Mutating a minibinder against cytidine deaminase

The target is cytidine deaminase from Thermanaerovibrio.

Target sequence: MINLTEEELDRLWELALKARGRAYSGYSGFSVGAALLCDDRKVFLGCNVENSSYGLTQCAERSAICSMVAAGSSKPVAIAVRGPEDVDCSPCGACRQVLMEHNPDMLVLFQWGGQRVEVRCRELLPYGFELKERD

Starting binder: SIMFIYMKASSPQDVKIELEKFYRHQGKEVTAEHKAPGLLAMVVDGRNYRVTFYRKKPGLFRLRVELIN

A model of the two together, with the target as the first chain:
Amino acid sequence: MINLTEEELDRLWELALKARGRAYSGYSGFSVGAALLCDDRKVFLGCNVENSSYGLTQCAERSAICSMVAAGSSKPVAIAVRGPEDVDCSPCGACRQVLMEHNPDMLVLFQWGGQRVEVRCRELLPYGFELKERD
Amino acid sequence: SIMFIYMKASSPQDVKIELEKFYRHQGKEVTAEHKAPGLLAMVVDGRNYRVTFYRKKPGLFRLRVELIN
């Protein structure tokens, strides 16, 4: 089991902010960055990539997951998600489901009520897809 | 169930105030009470939580919020 230090989480939080600066978000003006830490200690950055067809817009979290998979890493242990300063910014329902697919126990760091909040991914999902897992 | 909050606050007393604001922002009924240094008992919408906290750096506290029933 990977132990996450406060310093590692602080670094991940700052990396997500840097990733936010690269967002392709001209349609909404709402830039989001993500930093995804894997059990192999690699970090994958993501940012939202908008499209004029809203069904094709990619969230920061999903972008980071795609980079992880493409690089051959497979087990995320934490993700930090950052939006504009002092704005609530949590994973949306679709992104929560994507994160749940890869690790329900990953720690999710996000902005809520003006504060940095950290919970396990499964704690975020009041309406996830309830797929029966093979036990 | 455990949540961590990095709470911007000037003092330990202000942690209680800011934590109550955090839950009220979510539209929830909340009361919190200092029980000891670094320890709050909190009720949110009828559910009991134990909150422990310490100063991480000036102006910032790290809270561990645990549902106890």

Every structure and outcome here comes from computation, so "better" and "worse" describe predictions rather than measured affinities.

What does Y6W/E18D/F22Y/Y54V do to the binder's affinity for the target? It is predicted to lower it sharply. In the starting design, Y6 on the first strand hydrogen-bonds to target R116 and E118, while Y54 on the fourth hydrogen-bonds to target E6. On the first helix, F22 rests against target W112 and V117, and E18 grazes target Q115. The variant has no reliable pose, and no single mutation can be blamed.

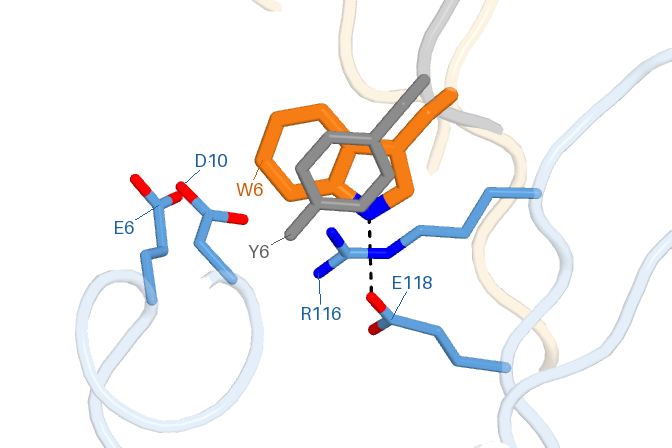
Y6W near target E6, D10, R116 and E118, with the old side chain gray, the new one orange and target residues blue. Throughout, dashed lines are the polar contacts of just the one model drawn; the text goes by what most predictions agree on, which may be fewer bonds.

Is it true that S1V/I5Y/M7T/F22Y and the starting design bind about equally? No, the variant is predicted to bind far worse. Valine lacks the hydroxyl that lets the terminal S1 hydrogen-bond to target E123. I5 and M7, both on the first strand, originally lie against target Q115, and F22 gains a polar group in a largely hydrophobic spot. With no trustworthy pose, these remain only suspects.

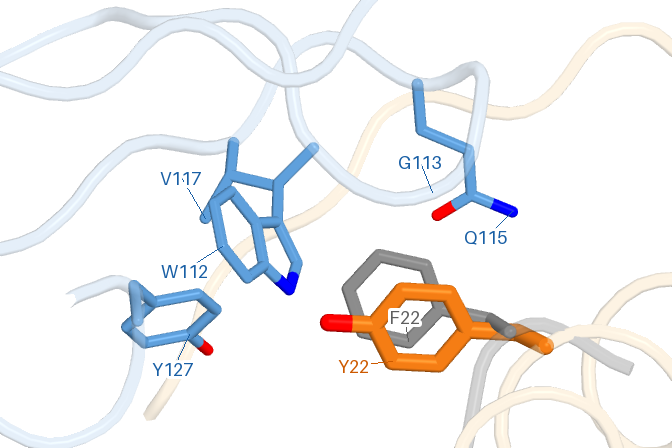
F22Y beside target W112, Q115, V117 and Y127.

How would Y6H/M7Y/K56N/R62H change engagement with the target? It weakens the modelled engagement greatly. K56 on the fourth strand starts with salt bridges to target E6 and D10, and R62 on the fifth with one to E6. Removing both positive charges is plausibly costly, but the first strand changes too, and the complex cannot be modelled with confidence.

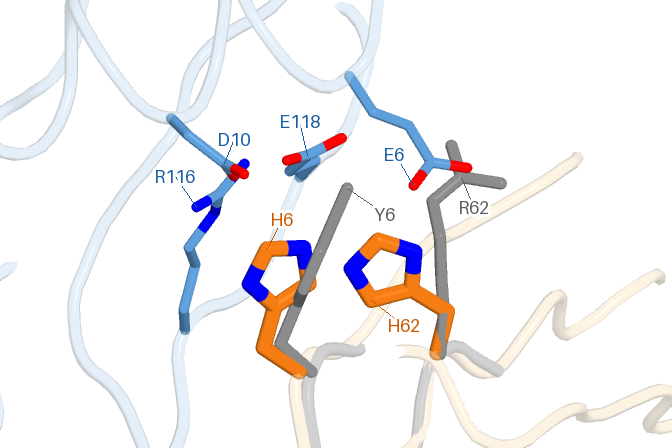
Y6H and R62H, overlaid on the earlier design's pose, near target E6, D10, R116 and E118.

Compared with the starting design, does F4Y improve binding? No, predicted binding is on a par, and F4 stays. Either ring lies against target E118, and the backbone hydrogen bond to that residue persists. This is part of how the binder's first strand pairs with a target strand, an arrangement to which the extra hydroxyl seems to add nothing.

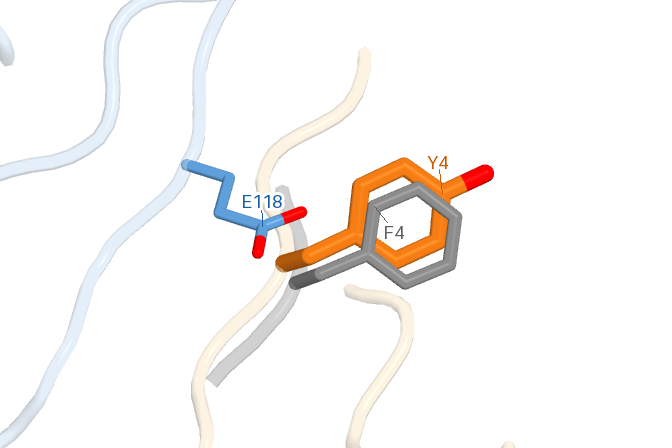
F4Y beside target E118.

Were the binder to carry K8F, how would it fare? It is expected to do worse than the starting design. K8, on the first strand, forms a salt bridge with target D86 and a backbone hydrogen bond to target Q115. Phenylalanine keeps only the backbone bond, suggesting that an uncharged ring is a poor partner for this acidic loop.

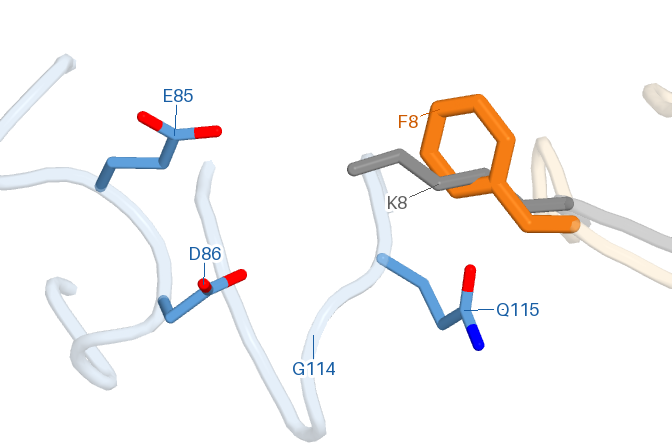
K8F near target E85, D86, G114 and Q115.

Could H25Y/Q26M/L40M/K57A weaken the interaction? That is unlikely: it is predicted to strengthen it, and this variant becomes the best design so far. On the first helix, Y25 keeps histidine's hydrogen bond to target D88 and its packing against D88, W112 and G113. M26 meets target W112, as glutamine did. Positions 40 and 57, on strands, have no lasting target contact before or after.

A larger ring and a less polar neighbor may cover the tryptophan better, but the contact partners are unchanged and the four mutations cannot be separated. All four carry forward.

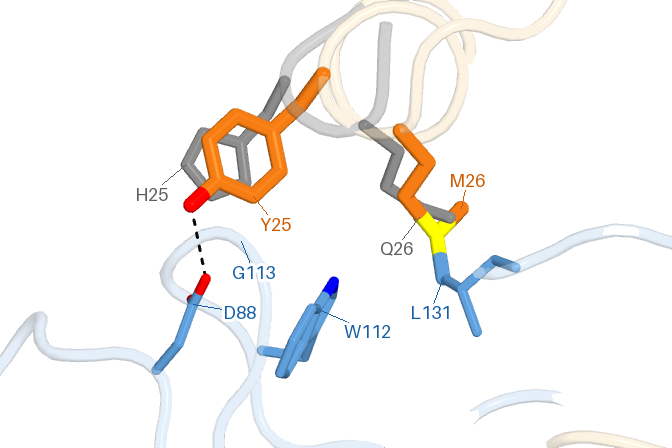
H25Y and Q26M near target D88, W112, G113 and L131.

What does Y54R do to affinity? It raises predicted affinity over the best design so far and is kept. The tyrosine's hydrogen bond to target E6 becomes a salt bridge. Arginine joins the binder's K56 and R62 at this acidic patch on a target helix, and the added charge attraction is the likely benefit.

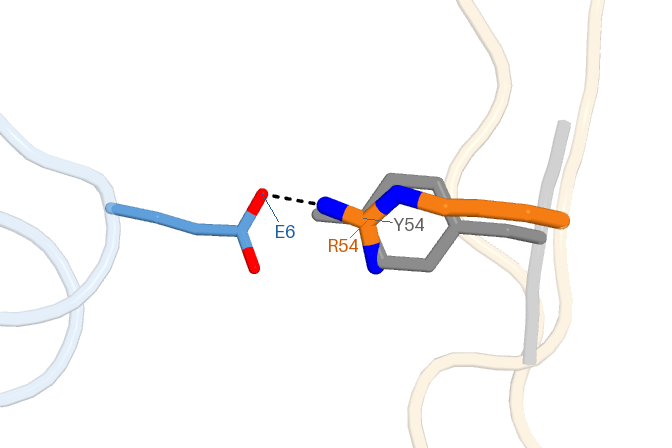
Y54R beside target E6.

Is it true that I5W binds about as well as the best design so far? No, its predicted binding is far worse. I5 sits against target Q115, in the middle of the paired strand. No dependable pose emerges with tryptophan, so the cause is uncertain, though its bulky double ring may not fit where isoleucine does.

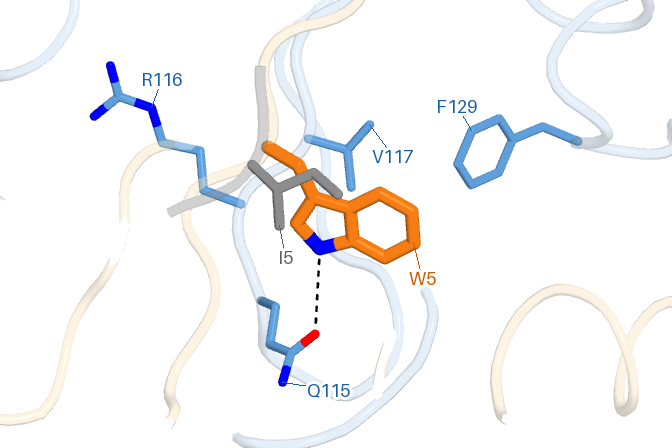
I5W among target Q115, R116, V117 and F129.

How would Y6N change engagement with the target? It strengthens the computed engagement, giving a new best design so far. Asparagine gives up tyrosine's side-chain hydrogen bond to target R116 and its packing on target E118, while keeping the backbone bond and packing with R116.

Meanwhile, the binder's R62 gains a salt bridge to target E118, although it also comes close to the like-charged target R116. The smaller side chain may help by leaving room for a neighbor to make a more useful contact.

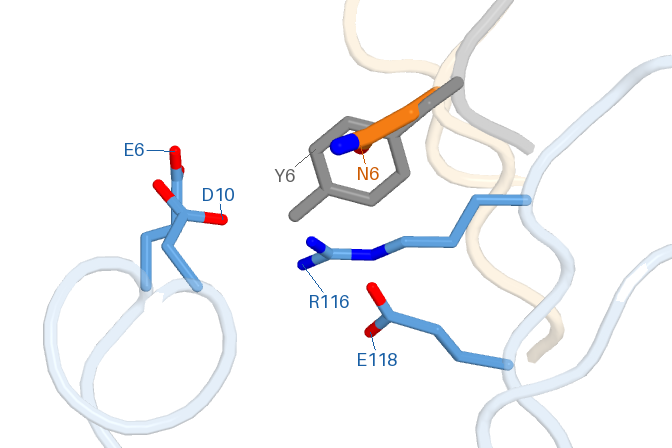
Y6N near target E6, D10, R116 and E118.

Compared with the best design so far, does R54L improve binding? No, predicted binding declines. The salt bridge to target E6 disappears, and leucine finds no consistent contact to replace it. Together with the earlier tyrosine, this suggests that position 54 benefits from a polar tip that reaches the glutamate, preferably a positive one.

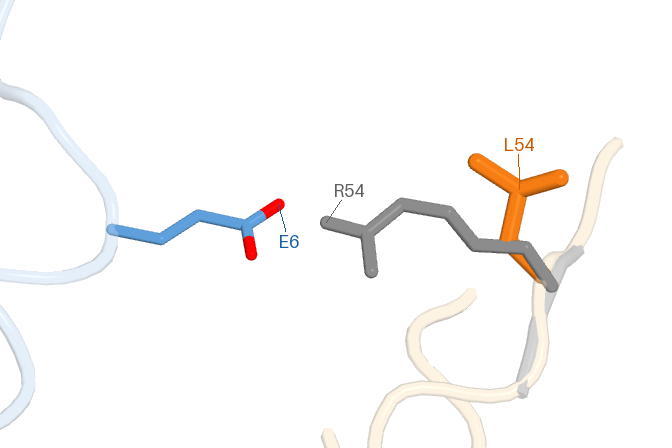
R54L beside target E6.

Were the binder to carry I2K, how would it fare? It is expected to do worse than the best design so far. At the start of the first strand, I2 only brushes target E118, E123 and Y127. Lysine brushes the last two and forms no salt bridge. The binder even gains a backbone hydrogen bond between S1 and target Y127, and packing between M26 and target G128, so the contacts do not explain the decline.

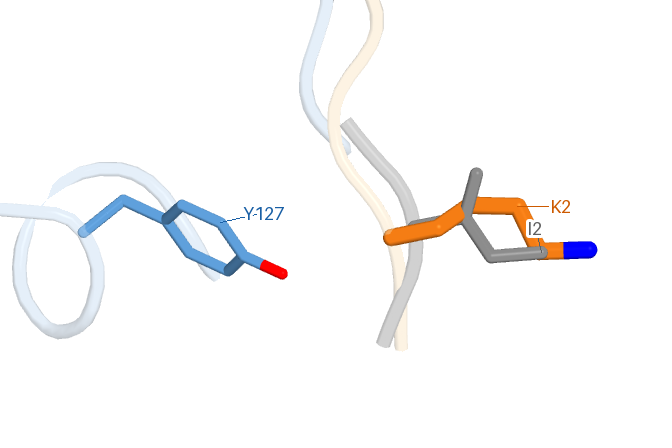
I2K beside target Y127.

Could K8R weaken the interaction? Probably not: predicted binding stays similar, and lysine is retained. In the best design so far, K8 hydrogen-bonds to the backbone of target G114 rather than pairing with D86. Arginine trades that bond for salt bridges to target E85 and D86, keeping the backbone bond to target Q115. Either positive residue seems to suit the site, and exposed salt bridges need not bring a net gain.

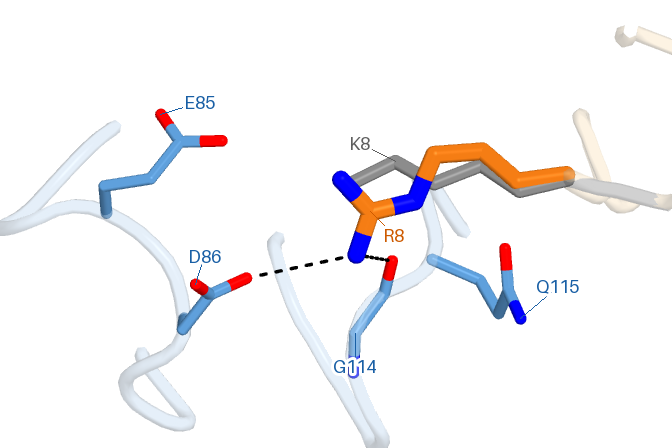
K8R near target E85, D86, G114 and Q115.

What does Y25R/V43L/R50Q/P58K do to affinity? It lowers predicted affinity relative to the best design so far. R25 turns the hydrogen bond to target D88 into a salt bridge and still touches target W112 and G113, but no longer packs against D88. The other three positions, on strands and a loop, have no persistent target contact either way.

Elsewhere, binder S1 and M3 lose their contacts with target Y127, and K8 its bond to target G114. These losses may outweigh the new charge pair, though which mutation causes them is unclear.

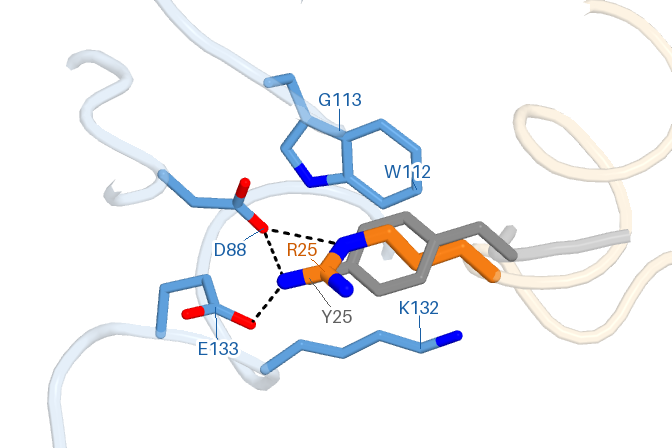
Y25R near target D88, W112, G113, K132 and E133.

Is it true that F4V/K8E/Y25W/K56E and the best design so far bind about equally? No, the variant is predicted to be far weaker, with no credible pose. Two lysines become glutamates, one near target D86 and one formerly paired with target E6 and D10, so repulsion is a reasonable guess. However, F4V also removes the ring against target E118, and Y25W changes the one bonded to target D88.

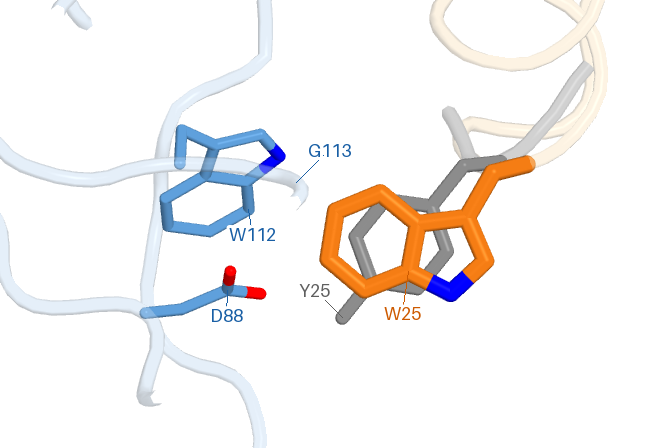
Y25W, overlaid on the earlier design's pose, near target D88, W112 and G113.

How would M3Y change engagement with the target? It weakens modelled engagement greatly. M3, on the first strand, nestles among target V117, V119, Y127 and F129. Tyrosine keeps three of these but swaps Y127 for L131.

The changes spread: binder S1 moves from target Y127 to L131 and K132, F22 picks up target G113, K8 loses target G114, and Y25 loses target W112. A rigid ring probably cannot settle into this hydrophobic cluster as flexible methionine does without disturbing its surroundings.

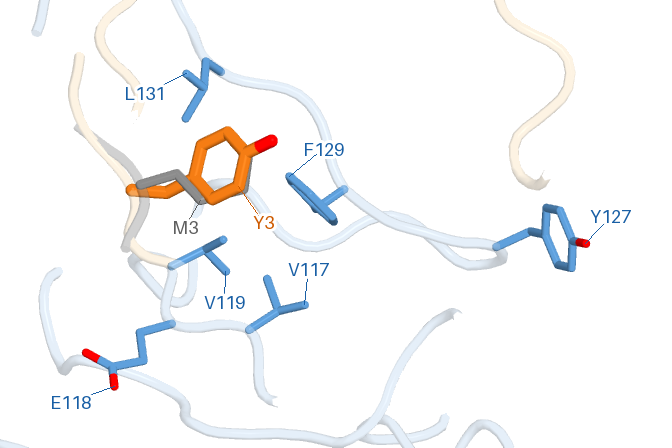
M3Y among target V117, V119, Y127, F129 and L131.

Compared with the best design so far, does N6W improve binding? No, predicted binding falls steeply. Tryptophan keeps asparagine's contacts with target R116, adds packing against target E6 and E118, and hydrogen-bonds to E118. Binder S1, M26 and K28 gain contacts too, and R62 no longer sits close to target R116.

However, the binder's K56 loses its salt bridge to target D10. With asparagine outperforming both tyrosine and tryptophan, a likely reading is that bulk here interferes with the surrounding charge pairs.

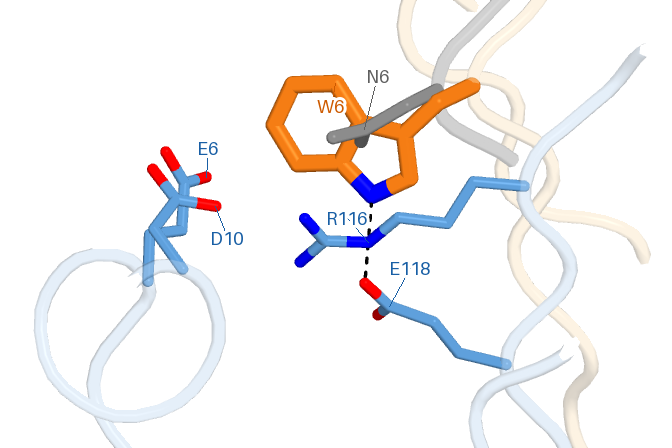
N6W near target E6, D10, R116 and E118.

Were the binder to carry S1I/F22Q/Y25E/K28R, how would it fare? It is expected to do far worse than the best design so far. I1 touches target E123 but lacks serine's hydrogen bonds to E123 and Y127. F22 packs against target W112, Q115, V117 and F129, whereas Q22 only skims the surface. E25 loses tyrosine's contacts with target D88, W112 and G113, and loop residue 28 loses its faint touch on target Y127.

Binder M3 and M26 also lose target F129, K8 loses target G114, and K56 approaches the like-charged target R116. Removing both aromatic rings from the helix plausibly matters, but neither is tested alone.

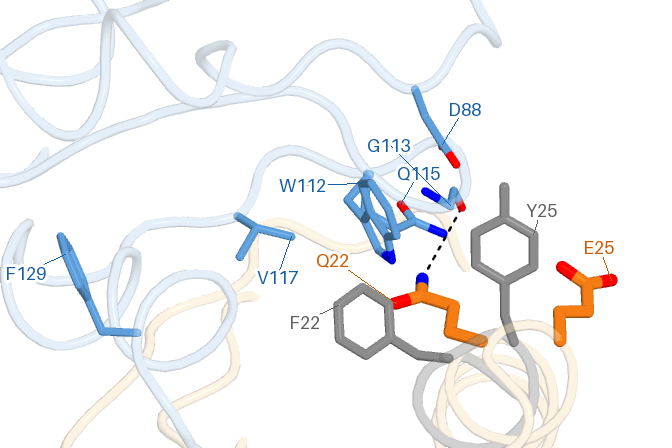
F22Q and Y25E near target D88, W112, G113, Q115, V117 and F129.

The best design overall carries Y6N/H25Y/Q26M/L40M/Y54R/K57A. It is predicted to bind far better than the starting design, with a confidently modelled interface.

Final binder: SIMFINMKASSPQDVKIELEKFYRYMGKEVTAEHKAPGLMAMVVDGRNYRVTFRRKAPGLFRLRVELIN

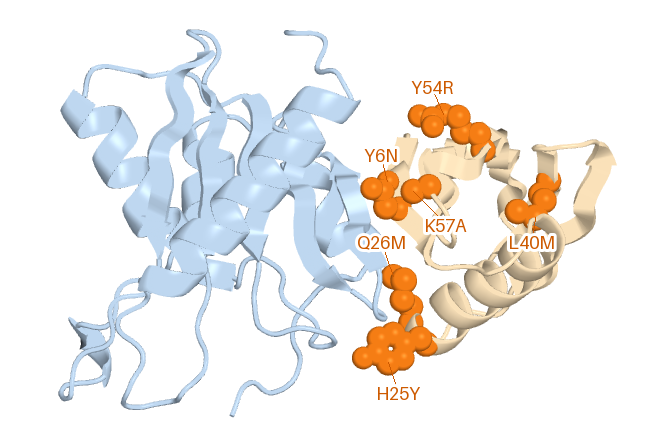
The final complex, with the target pale blue, the binder pale orange and side chains that differ from the start as orange spheres.

The predictions favor a binder whose first strand pairs with target R116 and E118 through the backbones of positions 6 and 4. Along that strand they prefer methionine at 3, isoleucine at 5 and a small polar asparagine at 6, and accept either phenylalanine or tyrosine at 4. Tyrosine at 3, tryptophan at 5 or 6, and lysine at 2 are best avoided.

They also favor positive side chains facing the target's acidic patches: arginine at 54 for E6, and lysine or arginine at 8 near D86, with hydrophobic replacements doing worse at both. K56 and R62 complete the charge network with target E6, D10 and E118, while F22, Y25 and M26 cover target W112 and its neighbors. Keeping those charges and that largely nonpolar helix face looks prudent, although the evidence for them comes only from combined mutations.